Reading a nanobody interface on a Nocardia DUF4286 protein

An arginine, set just after a proline in a surface loop, is the landmark of this site on a DUF4286 domain-containing protein from Nocardia. Nearby lie strand and helix surfaces that carry several hydrophobic side chains. The binder is a 125-residue nanobody (VHH). All structures and changes in binding described here are computational predictions, and none has been checked by measurement.

Target sequence: MQMMVFSTPREGMDDEYNTWYNEVHIPELLQIDGLKSCSRYRAAEMEGQGATHRYLAVYEIDGDPEAVFKQMRENSVSGRSTLSPALDPRATQVTFWEPIQ

Starting binder sequence: EVQLVESGGGVVQPGGSLRLSCAASGFSLRLYVMLWYRQAAGIERELIAYIAFFGYTDYVDSVKGRFTISRDNSENTMYLQMNSLRAEDTGLYYCARPDFRKWGRDPHAEEYFHWGQGTLVTVSS

Predicted structure:
Amino acid sequence: MQMMVFSTPREGMDDEYNTWYNEVHIPELLQIDGLKSCSRYRAAEMEGQGATHRYLAVYEIDGDPEAVFKQMRENSVSGRSTLSPALDPRATQVTFWEPIQ
Amino acid sequence: EVQLVESGGGVVQPGGSLRLSCAASGFSLRLYVMLWYRQAAGIERELIAYIAFFGYTDYVDSVKGRFTISRDNSENTMYLQMNSLRAEDTGLYYCARPDFRKWGRDPHAEEYFHWGQGTLVTVSS
């Protein structure tokens, strides 16, 4: 299963957001059992594309997704997750994708 | 067909408590960041709290320690528990969800959210 996170940071905070995401957020998340990898992308400058967000993070989830989600929630509630002031929850969309088979 | 319906507002004395509800239909509440805003008379809506997909919550400083946001995914409902209420907490309380289909402009503008009709909270001595 893949978890695809579309996001746009708070106005003017792209550099802080990307630094935090790559240097803090991904390393913390990848300590979770069953969260195997994260690849990050920037919306390409394609005329007429209509991208809704500037960034995409694609996480590969192996094993039981509900166990991964539970651990993410527990880390967040306990303060074990470090969050950036640049993160804008209003402009963050989380979606889930299964392979076609 | 996205609908948000707030309830639980009322009149309360300072130091009192209220619990607001936001019943959602047309989408799964657990899959979205959900937000509480409030609006005092003559002032723009202000974000006061949110709950993210992973259960992370955050609050503006003026309500930290007094307000608690939560959700019940089986009832598709978000809550705001408000304790130690003060006169400055008086206002219309709205729940909100982002509407990403309208994206193509500033993603933080009010026009890019689904809103409920609001529930009135009055804190009077």

Numbering is sequential along each chain and follows no antibody scheme. At the start, binder L35, P98, H108 and F113 gather around that arginine, target R90, while binder V33 and Y50 meet target P89. CDR2 reaches toward target F69, M72, V94 and F96, and CDR3 lies against target H53 and A91 to Q93. Each variant is built on and compared with the incumbent, the best design so far.

Upon L31Y, the complex is predicted to form about as readily as before. In CDR1, the leucine only grazes target V94 and F96, whereas the larger tyrosine rests against F96. Elsewhere, binder L47 replaces P98 against target R90. Pairing aromatic rings looks attractive, but it brings no evident advantage here, and the starting design remains the incumbent.

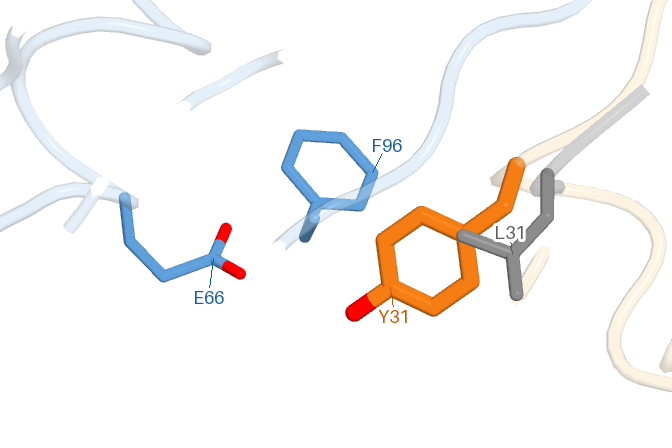
L31Y is shown near target E66 and F96, with the old side chain gray, the new one orange and target residues blue. Each close-up shows one of several predicted models, with close polar atoms joined by dashes; a bond that most other predictions lack is treated as absent in the text.

My read on the prediction for F54V is that it probably makes no real difference. This CDR2 phenylalanine lies against target M3 and M72. Valine keeps M72 and trades M3 for S76, so a smaller hydrophobic group seems adequate. The incumbent keeps F54.

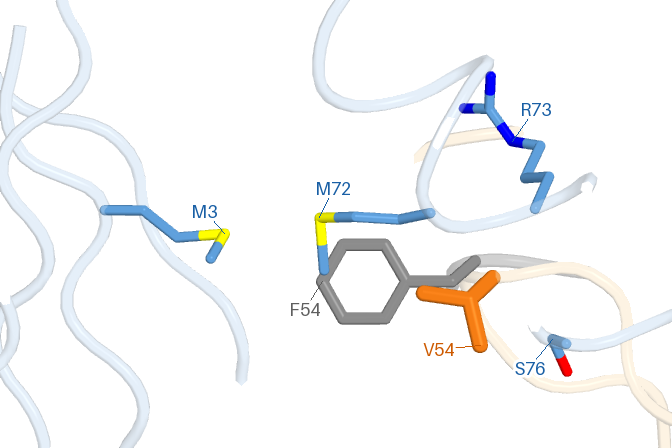
F54V is shown with target M3, M72, R73 and S76.

Binding with R30Y is predicted to hold. The CDR1 arginine hardly reaches target E66, while tyrosine lies against it and makes a hydrogen bond. Binder R71 also comes close to target R73, and repulsion between these positive charges may offset the new bond. The mutation is set aside.

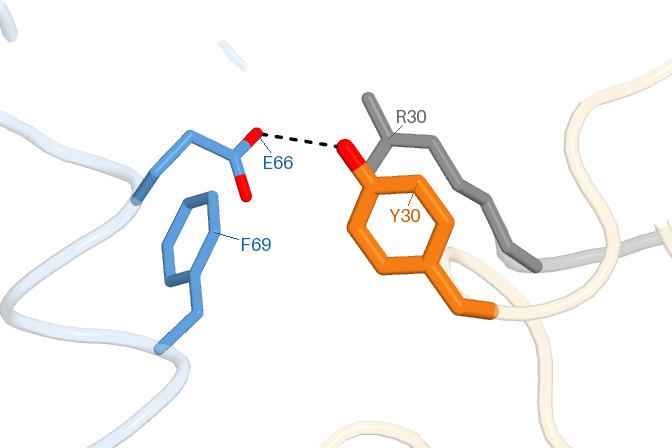
R30Y is shown with target E66 and F69.

In the F100H and P107S variant, the binder's modelled hold on the target is essentially unchanged. Both positions are in CDR3. Histidine preserves the phenylalanine's contacts with target H53, A91, T92 and Q93, adding hydrogen bonds to H53 and the T92 backbone. Serine gives up the proline's contact with target A91, and binder E110 gains a salt bridge to target R90. Gains and losses may cancel, or each may be small. Neither mutation is kept.

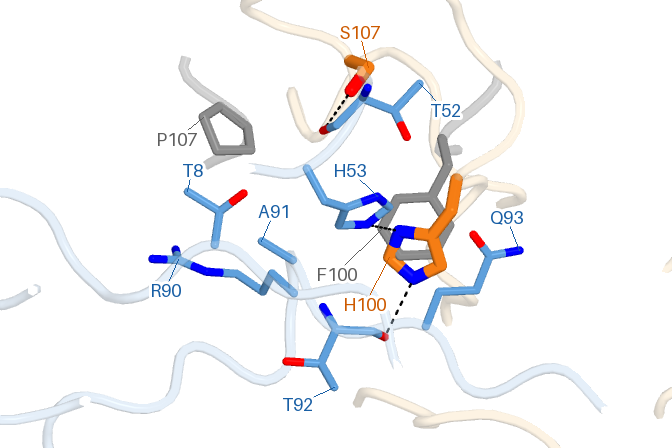
F100H and P107S are shown with target T52, H53 and R90 to Q93.

Upon F100L, the complex is expected to form less readily. Phenylalanine spans target H53 and A91 to Q93, but the leucine variant cannot be placed reliably, so its contacts are unknown. Since leucine is also hydrophobic, a reasonable inference is that this surface suits a flat ring better than a branched chain. F100 stays.

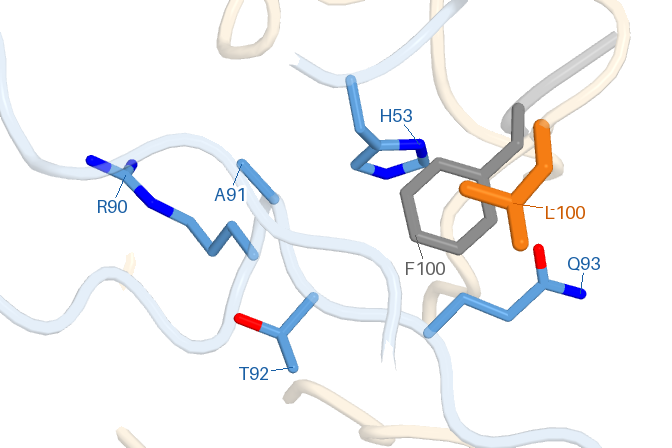
F100L is shown with target H53 and R90 to Q93.

For Y56M, I read the prediction as probably no real change in affinity. The CDR2 tyrosine touches target S76 and L83. Methionine keeps the nonpolar contact with L83 and hydrogen-bonds to S76 through its own backbone, which suggests that the ring is dispensable. The incumbent stands.

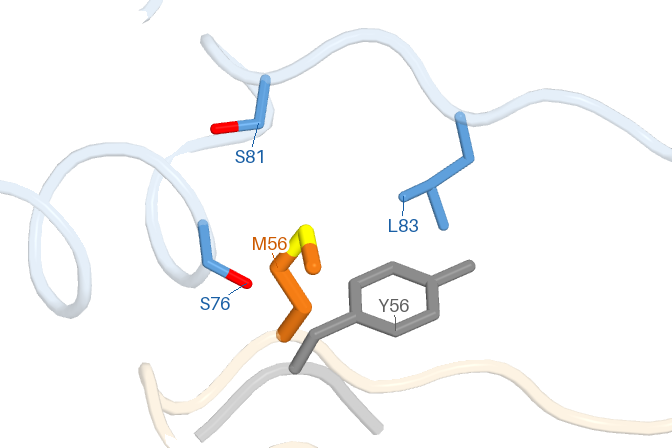
Y56M is shown with target S76, S81 and L83.

Predicted binding with R30E and P107Y holds. Binder R30 has only a marginal contact with target E66, and binder P107 rests on target A91. Neither replacement settles against the target. Tolerance of both a charge reversal and a bulky ring suggests that these positions are peripheral in this design. Elsewhere, target S76 loses binder Y56 and gains a hydrogen bond with the backbone of binder F54. The pair is not carried forward.

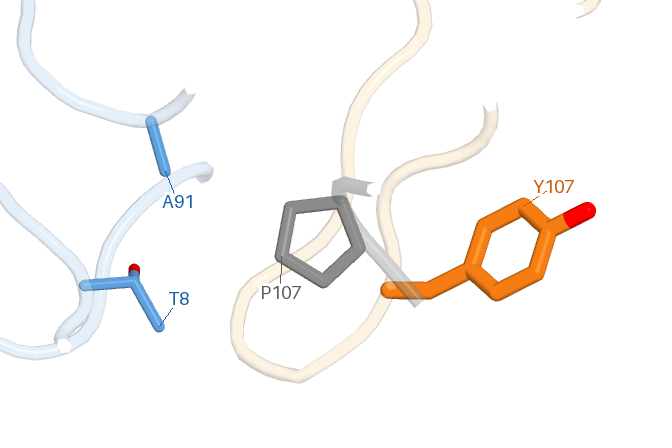
P107Y is shown with target T8 and A91.

In the G55M variant, the computed grip on the target is about the same. This CDR2 glycine just brushes target R73 and S76, and methionine supplies a side chain that lies against R73. There is apparently room for it, though the contact may only repay the cost of ordering a flexible chain. Glycine stays.

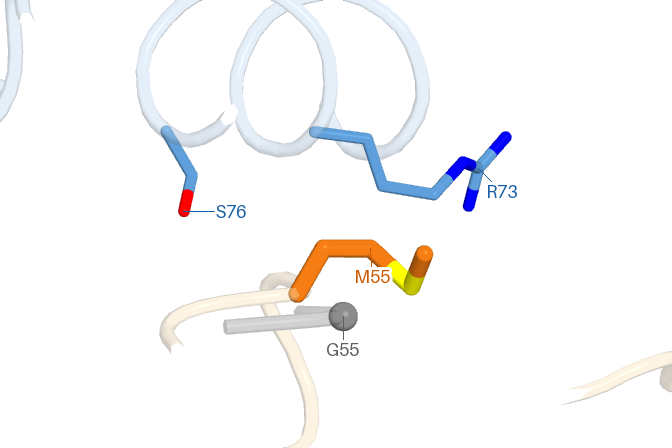
G55M is shown with target R73 and S76.

Upon F53L and F54I together, the complex is predicted to form less readily. In the incumbent, binder F53 meets target F69, V94 and F96, while binder F54 meets target M3 and M72. The variant yields no trustworthy arrangement to inspect. Replacing both CDR2 rings may spoil the fit to this hydrophobic patch, but neither mutation can be blamed individually. Both are dropped.

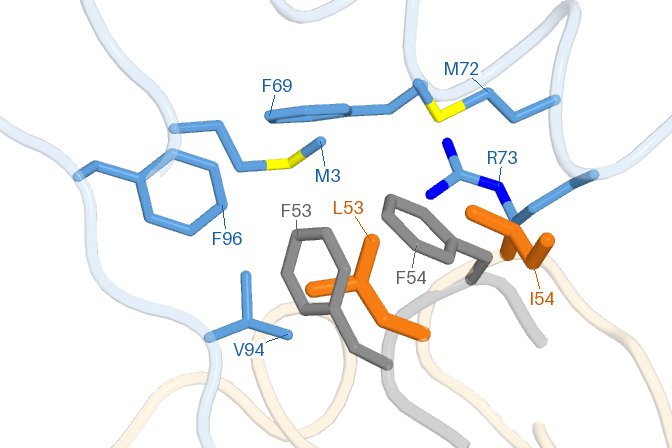
F53L and F54I are shown with target M3, F69, M72, R73, V94 and F96.

My read on Y50F is probably no real difference in predicted affinity. Either CDR2 ring sits against target P89, a common pairing because proline presents a nonpolar ring of its own. The tyrosine hydroxyl appears to contribute little, and the incumbent is unchanged.

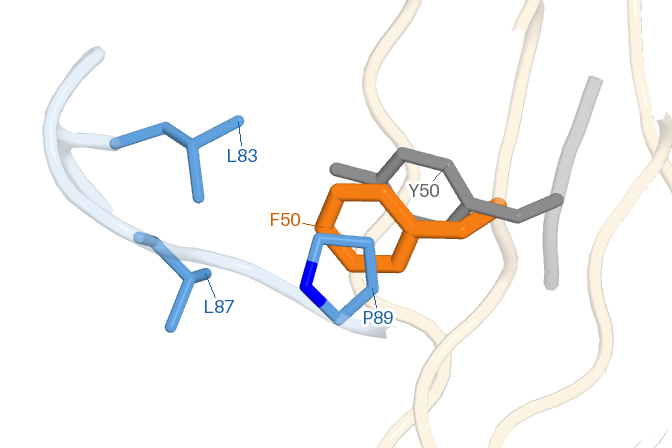
Y50F is shown with target L83, L87 and P89.

Binding with Y56L is expected to hold. Leucine retains the tyrosine's contact with target L83 and loses S76. Around target R90, binder L47 moves in as P98 and F113 fall away. Tyrosine, methionine and leucine all reach L83, so that nonpolar contact may be what matters at binder position 56. Y56 is retained.

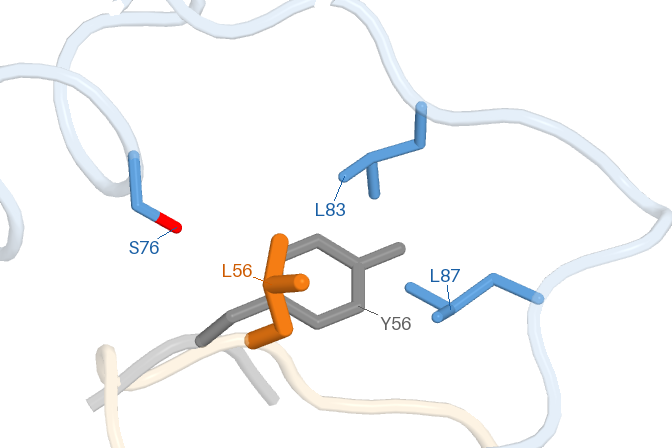
Y56L is shown with target S76, L83 and L87.

In the Y50I variant, the predicted hold is much the same. Isoleucine covers target P89 as tyrosine does, so an aromatic ring seems unnecessary. The neighbours adjust: binder L47 meets target R90, binder F54 reaches target V94, and binder Y56 exchanges target S76 for P89. The incumbent stays.

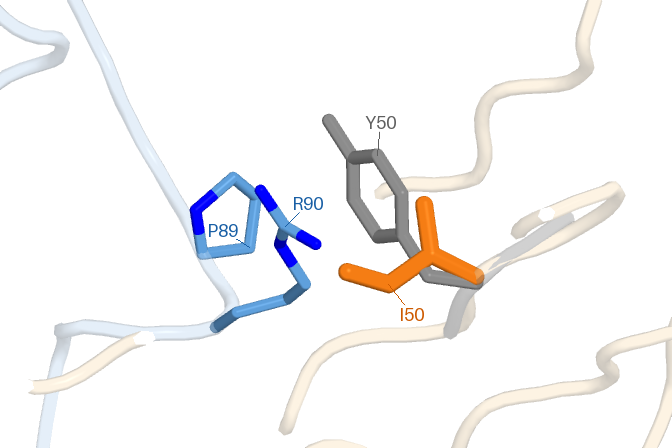
Y50I is shown with target P89 and R90.

Upon F100Q and H108W, the modelled complex forms less readily. In the incumbent's CDR3, F100 lies across target H53 and A91 to Q93, while H108 hydrogen-bonds to target D88 and leans on R90. The variant's position on the target is too uncertain to read contacts from. Losing the ring at 100 could hurt, as could replacing a compact polar histidine with tryptophan, and the effects cannot be separated. Neither mutation is kept.

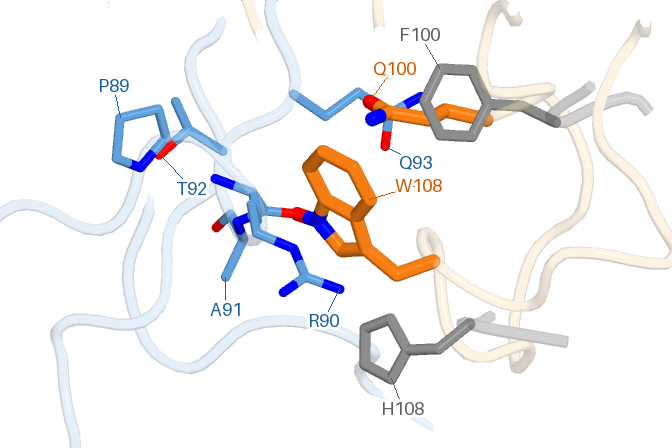
F100Q and H108W are shown with target P89 to Q93, with the old binder laid onto the new pose.

My read on the prediction for F53V is a probable gain in affinity. Phenylalanine contacts target F69, V94 and F96, whereas valine keeps only V94, so the contacts alone do not explain the gain. Perhaps a compact, beta-branched residue lets CDR2 settle more comfortably. The earlier leucine has a different shape and comes paired with F54I, so it does not test the same idea. The F53V variant becomes the incumbent.

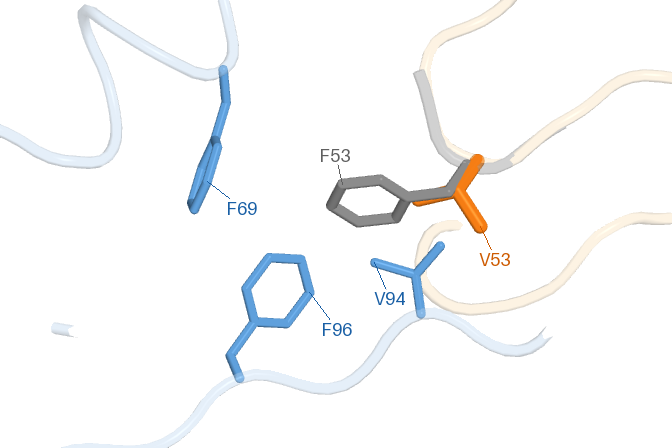
F53V is shown with target F69, V94 and F96.

Binding with W103G is predicted to improve. In the new incumbent, this CDR3 tryptophan merely skims target T52, and glycine does the same, leaving no clear explanation in the contacts. Removing a large, little-used side chain, or gaining glycine's backbone freedom, may help the loop take a suitable shape. W103G joins F53V in the incumbent.

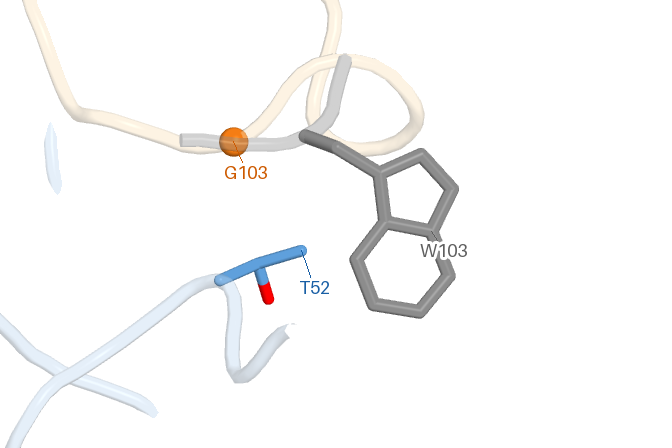
W103G is shown with target T52, with the old binder laid onto the new pose.

In the V33S and F113Y variant, the binder's predicted hold on the target is far stronger. In CDR1, serine keeps the valine's contact with target P89 and adds a hydrogen bond to its backbone. A proline's carbonyl can accept such a bond from a hydroxyl, something valine's side chain cannot offer. In CDR3, F113 rests against target R90, but Y113 scarcely reaches it.

Elsewhere, binder R105 gains a hydrogen bond to the backbone of target G50 and a contact with T52, while binder F54 leaves target R73. The new backbone bonds are a plausible source of the gain, but neither mutation is tested alone, so the credit belongs to the pair. Both enter the incumbent.

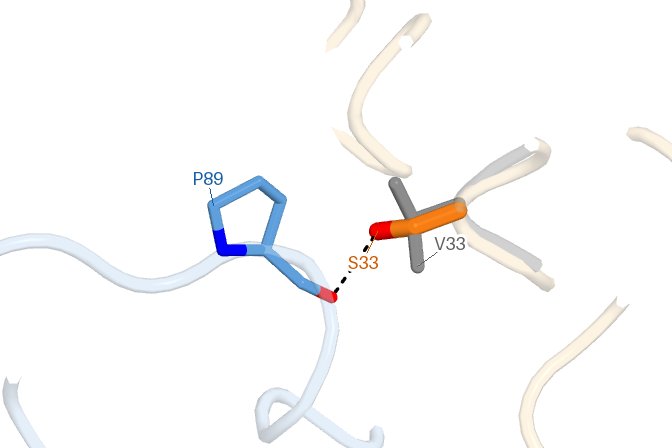
V33S is shown with target P89.

Upon F100Y, the complex is predicted to form less readily. Tyrosine keeps the phenylalanine's contacts with target H53, T92 and Q93 and adds a hydrogen bond to the T92 backbone, so the contacts do not account for the loss. Histidine makes a similar bond without a net penalty, although in an earlier incumbent and alongside P107S. Tyrosine's extra length, or the cost of stripping water from its hydroxyl, may outweigh the bond. F100 stays.

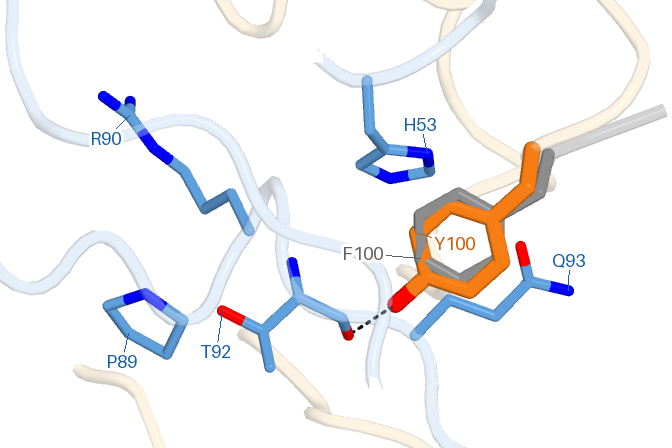
F100Y is shown with target H53, P89, R90, T92 and Q93.

The best design overall carries V33S, F53V, W103G and F113Y, and is predicted to bind far better than the start.

Final binder sequence: EVQLVESGGGVVQPGGSLRLSCAASGFSLRLYSMLWYRQAAGIERELIAYIAVFGYTDYVDSVKGRFTISRDNSENTMYLQMNSLRAEDTGLYYCARPDFRKGGRDPHAEEYYHWGQGTLVTVSS

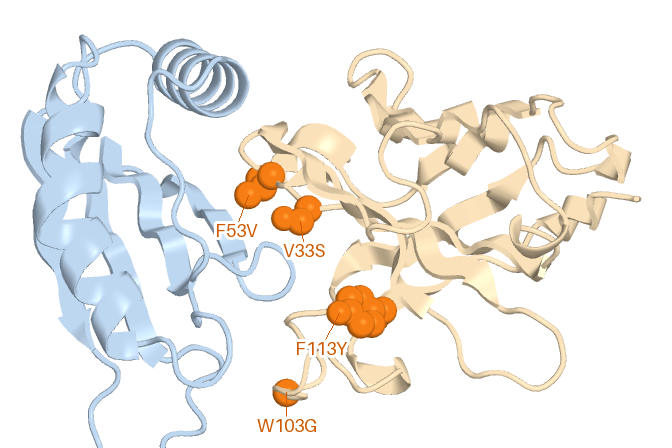
The whole final complex is shown with the target pale blue, the binder pale orange and the side chains that differ from the start as orange spheres.

The predictions favor a binder that surrounds the target's proline and arginine and hydrogen-bonds to exposed loop backbone. In the confidently modelled final interface, binder S33 and Y50 meet target P89, while binder L35, P98, P107 and Y112 enclose target R90. The target's backbone bonds to binder S33 at P89, to binder Y112 at R90, and to binder R105 at G50 and A51. At binder position 33, a small hydroxyl side chain is favored in combination with tyrosine at 113.

Across the hydrophobic patch, the predictions favor nonpolar side chains that fit, with little reward for bulk. A compact valine at binder position 53 meets target F69 and V94 in the final model, supported by binder F54 and L31, while binder R30 forms a salt bridge to target E66 nearby. Binder positions 50, 54 and 56 each tolerate an aliphatic replacement on their own. Position 100 is more selective, with phenylalanine the best-supported choice against target H53, T92 and Q93, and position 103 does better with glycine than tryptophan.

The predictions argue against leucine or tyrosine at binder position 100, against F53L with F54I, and against F100Q with H108W. They also caution against choosing a mutation simply because it adds a contact or hydrogen bond, since several such additions leave computed binding no better.